# Nanobody mutations against a Corynebacterium DUF3710 protein

This site on a DUF3710 domain-containing protein from Corynebacterium posed a mixed chemical problem. A strand offered backbone groups for hydrogen bonding, a helix displayed greasy side chains among charged ones, and an N-terminal loop presented aromatic rings. The binder, a 125-residue nanobody, had to meet them together without burying unpaired polar groups.

Target sequence: MWPFGKKSDEDKQDIQPEDTTAAEVTTEADAEEDAVPADAREAMMGPFDSHDVDVDELNFSDFASGFVDLGSMHIPLPHEAQVQVEMGETGPKLVHFVTEAGRITPVAFAAPTSGGLWDEVKNEIITGFQQDQLEVSVERGPWGDEIVGVAPNAVMRVIAAEGPRWMMRLVVAGPAETAAQLHKTAHGILARTVVTRSDSPIPAGQSLPVVLPAPMVESLKEAIQAREAELAQQNNPEAGNSAE

Starting nanobody: DVQLVESGGGLVQPGGSLRLSCAASGRTSDTYTMGWFRQAPGKEREFVVAIPRSESPDDAVSLEGRFTISRDNAKNTVYLQINSLRPEDTAVYYCASFTLSINFDTYTLTIKLYWGQGTLVTVSS

A model of the two together, with the target as the first chain:
Amino acid sequence: MWPFGKKSDEDKQDIQPEDTTAAEVTTEADAEEDAVPADAREAMMGPFDSHDVDVDELNFSDFASGFVDLGSMHIPLPHEAQVQVEMGETGPKLVHFVTEAGRITPVAFAAPTSGGLWDEVKNEIITGFQQDQLEVSVERGPWGDEIVGVAPNAVMRVIAAEGPRWMMRLVVAGPAETAAQLHKTAHGILARTVVTRSDSPIPAGQSLPVVLPAPMVESLKEAIQAREAELAQQNNPEAGNSAE
Amino acid sequence: DVQLVESGGGLVQPGGSLRLSCAASGRTSDTYTMGWFRQAPGKEREFVVAIPRSESPDDAVSLEGRFTISRDNAKNTVYLQINSLRPEDTAVYYCASFTLSINFDTYTLTIKLYWGQGTLVTVSS
Repeated sequence: MWPFGKKSDEDKQDIQPEDTTAAEVTTEADAEEDAVPADAREAMMGPFDSHDVDVDELNFSDFASGFVDLGSMHIPLPHEAQVQVEMGETGPKLVHFVTEAGRITPVAFAAPTSGGLWDEVKNEIITGFQQDQLEVSVERGPWGDEIVGVAPNAVMRVIAAEGPRWMMRLVVAGPAETAAQLHKTAHGILARTVVTRSDSPIPAGQSLPVVLPAPMVESLKEAIQAREAELAQQNNPEAGNSAE
Repeated sequence: DVQLVESGGGLVQPGGSLRLSCAASGRTSDTYTMGWFRQAPGKEREFVVAIPRSESPDDAVSLEGRFTISRDNAKNTVYLQINSLRPEDTAVYYCASFTLSINFDTYTLTIKLYWGQGTLVTVSS
């Protein structure tokens, strides 16, 4: 089983999209998507709601070597990137996409159908960056305001895009020398991400749950079992070899 | 880091067979699943087949029955047997794998995807 997506696997077609009534709202669809031009496969600009697209028909292989399906987010893995997962007690807590240019941390949030969550949250981020002694500025991006915080050894950037009952946020962090490349990569990720908002009641502002793909879970179990066996062998010196 | 090197590509006639090899080197102890992808000219890279470390080919899901995968863990090598070759099988064939490592102090997983450079298979009509 391959964890980064397969073209011919029927399992991906049956992801139950959140068929929320937010798709019935006049979704700004009449605002014409004057997205920045890309090649023909990038003509559509995300992040997409899973109700509006079929993830198996999206193809971004010129940007990504596959997708990571986290349940609530279907995220392109840029070429050369690796995935780091901070695990909590009940499963994954944060997922980072790590590149040579720096780190990108995606999170999806429950949001009100009326919108406006980003406008509220960005002021809290600005205040937090100022309290952390960062030099803060606001820049206009393709999805709205982006919050930039500059420290002596790092540039932080927070990017968000809102959809039906959800908000997708990227935290982008890396050295100043590579910040422009990391910013471009973050835009590429966001433009190609699909968000799935279930019909479960989740309060606005709360992060949507994430899960690891099953093949990663199986590999994790094998790694844990191997560690436990190694520790058990160390506690049984009758093997003789580890006595010295 | 893991390096993957494919070999065995070439020019074959329709109806023929070809065996591709992918040798893994470097830190292969964390390599769990290995697989094959292909990319035809002007088309997207597509999954062909993968095999877990357990070496059971019955766990593999292949594009179709003409593809058979096997794995030799002693040599850190996977093989792709392609039978009854057709012109539409013309593609660059890539070996792929991922590693998973754990920092047990922070309970942080690191997963990294590795690709080979590819080997060209041409089936002339």

Nothing was measured at the bench: the structures were predicted, and each effect was judged by how a model scored the interface. Each mutant was built from and compared with the baseline, the best design up to that point. Numbering is sequential along each chain, and all mutations are in the nanobody.

## Thr110→Trp

Thr110→Trp left predicted affinity about the same. In CDR3, the threonine had rested against the target's Gln84, and the larger indole also reached target Gln82 and Val98. Covering more surface brought no evident benefit, and the threonine stayed.

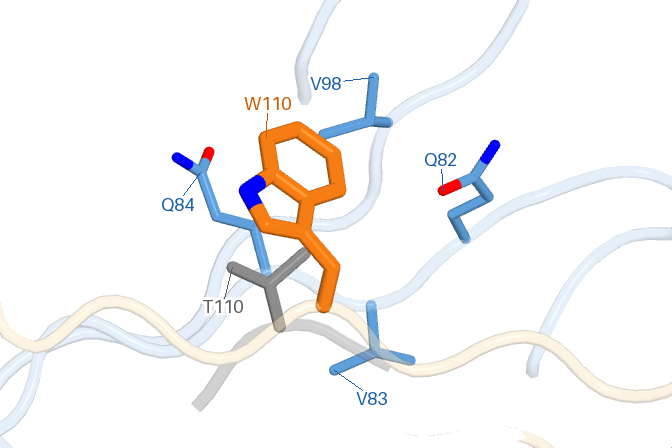
Thr110→Trp near target Gln82, Gln84 and Val98, with the old side chain gray, the new one orange and target residues blue. Here and below, any dashes link polar atoms that lie close in one sampled model; the description keeps to bonds found in a majority of the models.

## Tyr32→Leu, Ser97→Lys, Phe98→Trp and Tyr107→His

With Tyr32→Leu, Ser97→Lys, Phe98→Trp and Tyr107→His, predicted affinity decreased sharply, and the model could not place the nanobody reliably. Tyr32 in CDR1 had touched the target helix at Ser219 and Glu222. In CDR3, Ser97 had grazed target Trp2, Phe98 had met Pro3, Phe4 and Ser219, and Tyr107 had lain against Met87. Added charge or bulk beside the target's N-terminal rings may have been disruptive, but no mutation could be singled out. All were dropped.

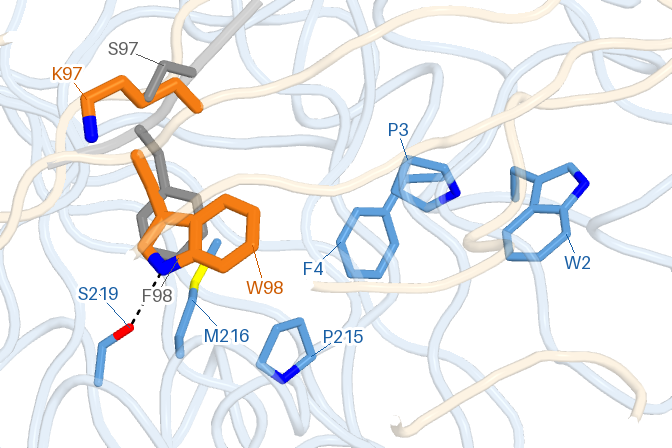
Phe98→Trp and Ser97→Lys near target Trp2, Pro3, Phe4 and Ser219.

## Thr108→Trp, Leu109→Val, Thr110→Leu and Leu113→Ile

The mutant carrying Thr108→Trp, Leu109→Val, Thr110→Leu and Leu113→Ile came out far behind in the prediction, with no dependable complex, and was discarded. These positions lay along the stretch of CDR3 that paired with the target strand. Both threonines had made modest contact, whereas Leu109 had reached target Val85, Met87 and Leu220, and Leu113 had met Trp2, Phe4 and Leu77. Replacing the leucines with side chains that branch nearer the backbone may have spoiled that fit, although the cause was not isolated.

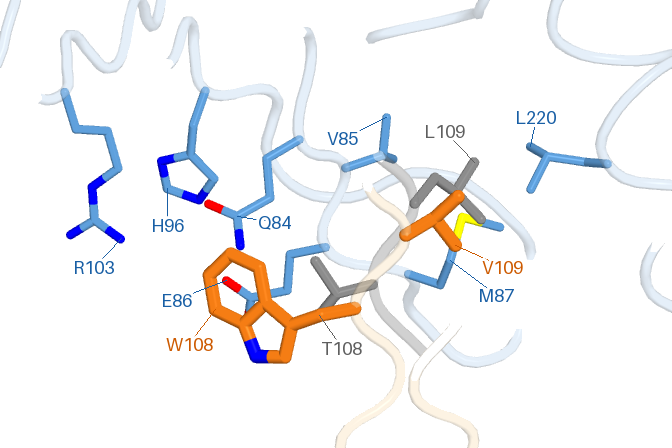
Leu109→Val and Thr108→Trp near target Gln84, Val85, Met87 and Leu220.

## Thr108→Ile

Thr108→Ile made no clear difference to the score. The threonine had only brushed target Val85 and Glu86, while isoleucine settled against Gln84. Elsewhere, the nanobody's Glu44 lost its hydrogen bond to target Asn59, and its Tyr107 lost side-chain contact with Met87. The baseline stood.

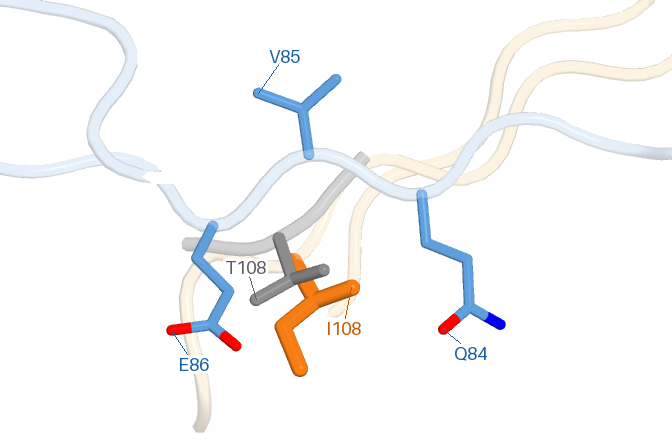
Thr108→Ile beside target Gln84, Val85 and Glu86.

## Tyr32→Leu, Ser97→Pro and Leu100→Phe

Combining Tyr32→Leu, Ser97→Pro and Leu100→Phe gave a design predicted to bind much more weakly, with no trustworthy placement, and it was set aside. Leu100 in CDR3 had sat against Met216, Ser219 and Leu220 of the target helix, near Tyr32's contacts. A rigid ring might have crowded that surface, or proline, which lacks a backbone NH, might have distorted the base of CDR3. The contribution of Leu32 was unknown.

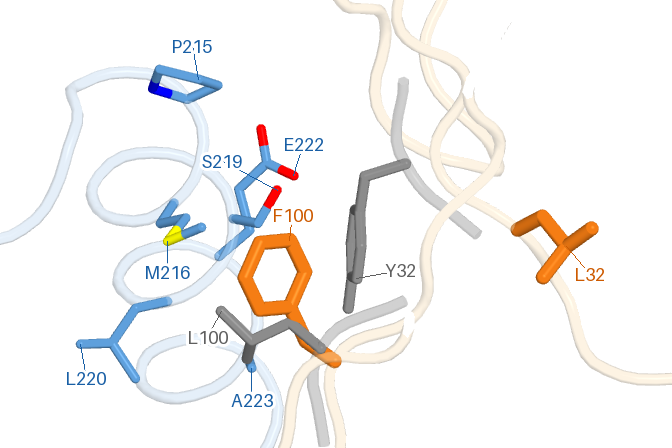
Leu100→Phe and Tyr32→Leu near target Met216, Ser219, Leu220 and Glu222.

## Tyr32→Ile and Leu100→Met

Predicted affinity increased with Tyr32→Ile and Leu100→Met, and this mutant became the baseline. Ile32 met target Pro215 in place of the polar Ser219 and Glu222, a plausible match for an aliphatic side chain. The flexible Met100 kept leucine's partners, Met216, Ser219 and Leu220. The nanobody also shifted, bringing its Thr33, Ala50 and Phe98 against target Pro3, Trp2 and Leu77, respectively. The gain could not be divided between the mutations.

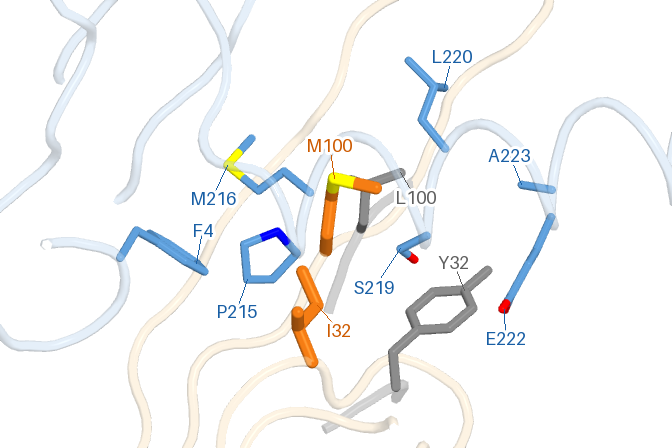
Leu100→Met and Tyr32→Ile near target Pro215, Met216, Ser219 and Leu220.

## Glu55→Gly, Tyr107→Leu and Thr108→Ile

Together, Glu55→Gly, Tyr107→Leu and Thr108→Ile scored level with the baseline and were not adopted. Position 55 in CDR2 made no lasting target contact in either form, and Ile108 again leaned on target Gln84. Leu107 gave up tyrosine's side-chain contact with target Met87 but kept the backbone hydrogen bond, suggesting that the ring was dispensable.

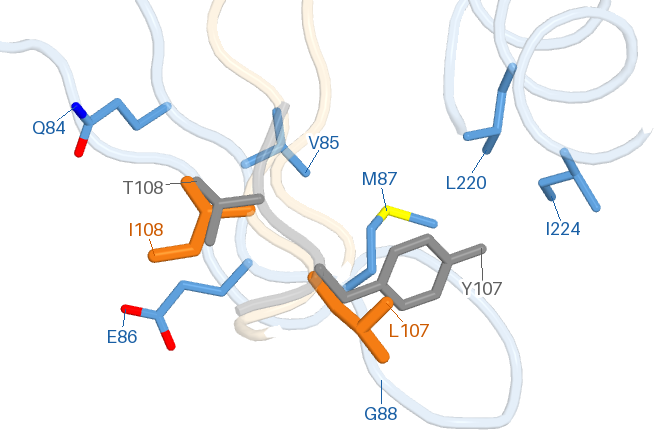
Tyr107→Leu and Thr108→Ile along target Gln84, Val85, Glu86 and Met87.

## Phe104→Leu

Predicted affinity was far lower with Phe104→Leu, and the model no longer settled on a convincing complex. This CDR3 ring had covered Ala223, Ile224 and Arg227 on the target helix. Since leucine is also hydrophobic, the loss suggested a need for phenylalanine's size or flat aromatic face, which can lie favorably against arginine. Phe104 was retained.

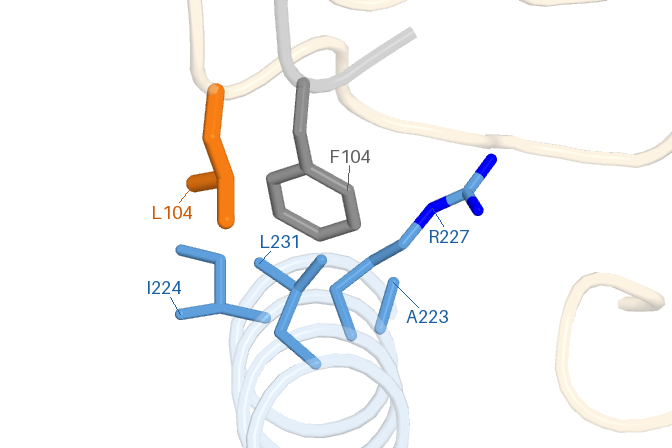
Phe104→Leu near target Ala223, Ile224 and Arg227.

## Phe104→Asp, Lys112→Pro and Leu113→Ile

The mutant with Phe104→Asp, Lys112→Pro and Leu113→Ile was greatly inferior by the score, lacked a reliable binding mode and was dropped. Aspartate could in principle pair with target Arg227, but it removed the ring that had already appeared important. The other mutations could also have contributed: Lys112 had touched target Gln82, Leu113 had touched Trp2 and Ser65, and proline might have disturbed the neighboring strand pairing.

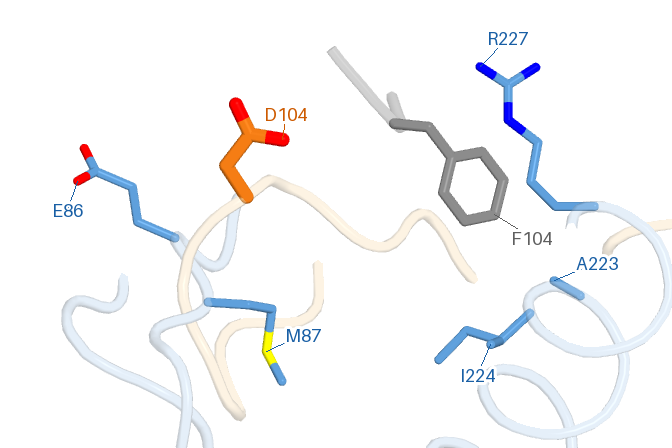
Phe104→Asp near target Ala223, Ile224 and Arg227, with the mutant laid onto the earlier design's pose.

## Ser54→Gly, Tyr107→Leu, Ile111→Leu and Lys112→Thr

With Ser54→Gly, Tyr107→Leu, Ile111→Leu and Lys112→Thr, the design came out ahead in the prediction, and all four were carried forward. Thr112 formed a hydrogen bond with target Gln82, which lysine had merely touched. Leu111 preserved isoleucine's backbone bond to Val83 and its contacts with Val83 and Met216, while Leu107 held only the backbone bond to Met87. Position 54 in CDR2 had no steady partner before or after, but its neighbor Arg53 gained a salt bridge to target Glu222. The new polar interactions may have helped, though no mutation was tested alone.

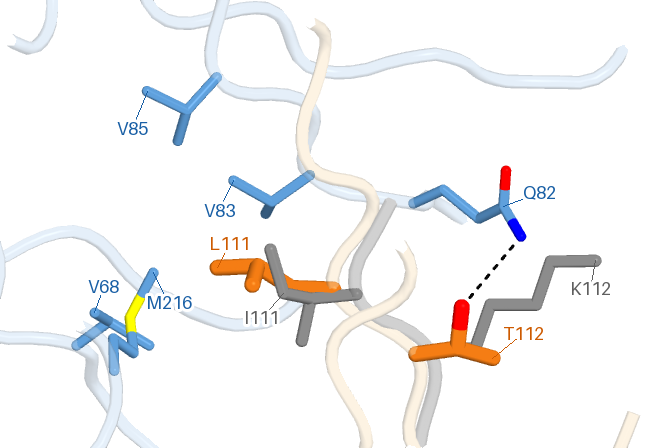
Ile111→Leu and Lys112→Thr near target Gln82, Val83 and Met216.

## Thr108→Ile beside Leu107

On this baseline, Thr108→Ile left predicted affinity essentially unchanged and was not kept. Threonine already contacted target Gln84, and isoleucine did the same. Both are β-branched and suit an extended backbone, which may explain why they were interchangeable.

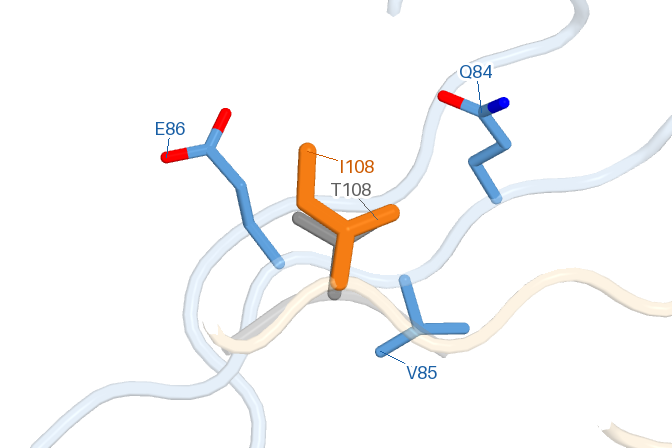
Thr108→Ile next to target Gln84, Val85 and Glu86.

## Pro57→Thr, Ile102→Val and Thr108→Ile

The combination of Pro57→Thr, Ile102→Val and Thr108→Ile was predicted to bind more tightly and became the baseline. In CDR3, the smaller Val102 still touched target Leu220, and position 108 still touched Gln84. Position 57 in CDR2 made no steady contact either way, while framework Phe47 picked up target Lys7. Thr108→Ile had been neutral alone, which pointed toward the other mutations or the combination, but the contacts offered little explanation.

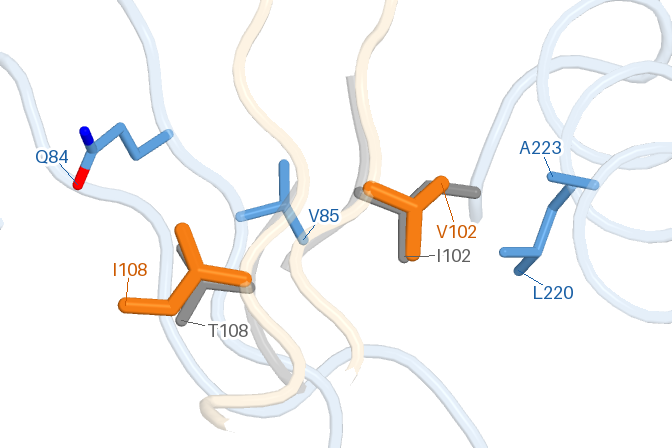
Ile102→Val and Thr108→Ile near target Gln84, Leu220 and Ala223.

## Ser97→Met and Leu111→Arg

Ser97→Met with Leu111→Arg caused a large decrease in predicted affinity, and neither was kept. Arg111 maintained the backbone bond to target Val83 and contacts with Val83 and Met216, but placing a charge among those nonpolar residues was probably costly. Met97 grazed target Phe63 where serine had grazed Trp2. The nanobody moved, its Ile32 leaving Met216 and its Thr33 losing both Trp2 and a hydrogen bond to the Pro3 backbone. Either mutation could have been responsible.

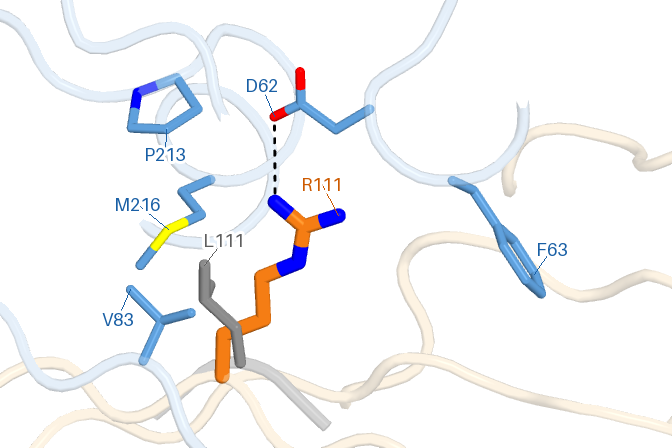
Leu111→Arg near target Phe63, Val83 and Met216.

## Leu113→Ile

Leu113→Ile was inferior by the score, so leucine stayed. The side chain exchanged target Trp2 for Leu77 as the nanobody shifted, and the nanobody's Phe98 lost its own contact with Leu77. Because these side chains are isomers, shape was the likely issue, with leucine better able to reach the tryptophan.

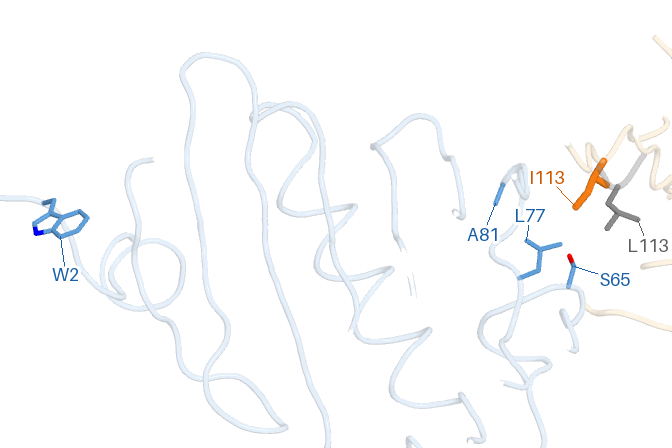
Leu113→Ile near target Trp2, Ser65 and Leu77.

## Pro52→Ile

Predicted affinity was higher with Pro52→Ile, which entered the baseline. This CDR2 proline had only skimmed target Lys6, whereas isoleucine reached both Phe4 in the N-terminal loop and Pro215 in the helix. Bridging those nonpolar surfaces plausibly outweighed the loss of contact between the nanobody's Phe47 and target Met1.

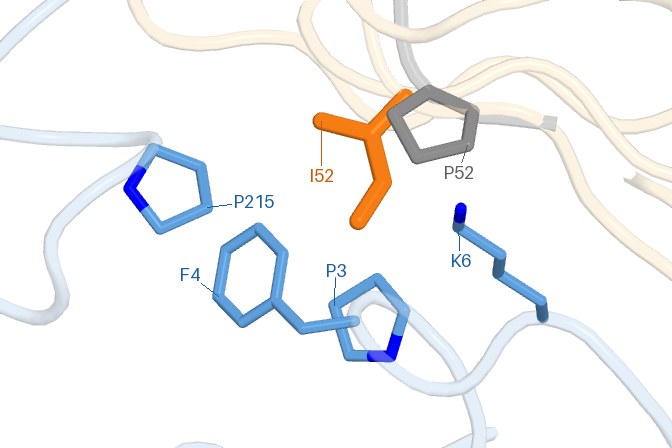
Pro52→Ile near target Phe4, Lys6 and Pro215.

## Gly35→Ser

Gly35→Ser came out behind in the prediction and was not adopted. This CDR1 position only lightly touched target Trp2 in either form, but with serine, the nanobody's Thr33 and Ala50 both lost contact with that ring. Even a small side chain may have crowded the tryptophan's pocket. A new salt bridge between nanobody Arg66 and target Glu10 did not compensate.

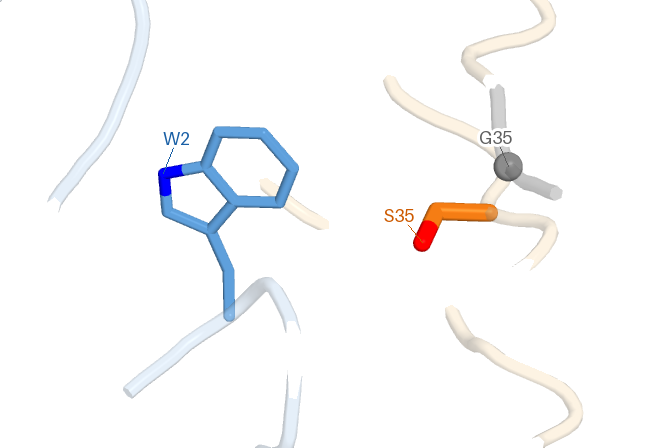
Gly35→Ser beside target Trp2.

## The resulting design

The best design overall was the Pro52→Ile mutant, which also carried Tyr32→Ile, Ser54→Gly, Pro57→Thr, Leu100→Met, Ile102→Val, Tyr107→Leu, Thr108→Ile, Ile111→Leu and Lys112→Thr. Its predicted affinity was far higher than that of the starting nanobody, and its interface was modelled with confidence.

Final nanobody: DVQLVESGGGLVQPGGSLRLSCAASGRTSDTITMGWFRQAPGKEREFVVAIIRGESTDDAVSLEGRFTISRDNAKNTVYLQINSLRPEDTAVYYCASFTMSVNFDTLILTLTLYWGQGTLVTVSS

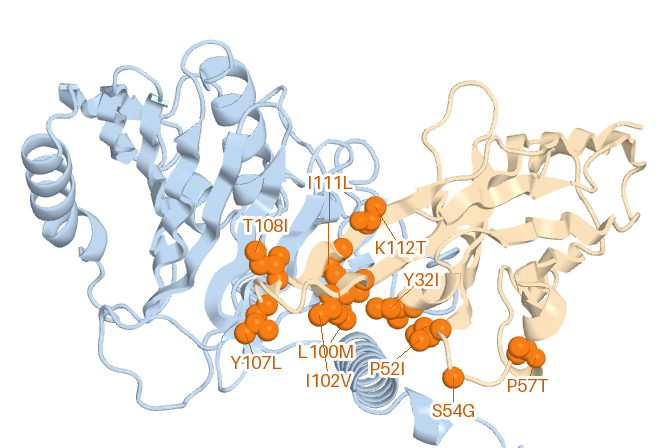
The final complex, with the target pale blue, the nanobody pale orange and side chains that differ from the start as orange spheres.

## What the target wanted from a binder

The predictions favored a snug, largely nonpolar pocket for target Trp2, lined by the nanobody's Thr33, Phe37, Phe47, Ala50, Ala96, Phe98 and Leu113, with Gly35 apparently leaving room. Along the target helix, they favored aliphatic residues at nanobody positions 32, 52, 100 and 102, with Ile52 linking the helix to Phe4, and an aromatic ring at 104 against Ala223, Ile224 and Arg227. Salt bridges from nanobody Arg53 to target Glu222 and from Glu55 to Lys6 accompanied this packing, though their worth was not isolated.

On the strand, the favored designs paired the backbone of nanobody residues 107, 109 and 111 with target Met87, Val85 and Val83, with hydrophobic side chains at 109 and 111. Extra nonpolar bulk at 108 or 110 was tolerated but gained nothing alone.

The clearest changes to avoid were leucine at 104, isoleucine at 113 and serine at 35, each of which lowered predicted affinity by itself. Arginine at 111, proline at 112 and replacements of Ser97 were also suspect, but they were seen only in combinations.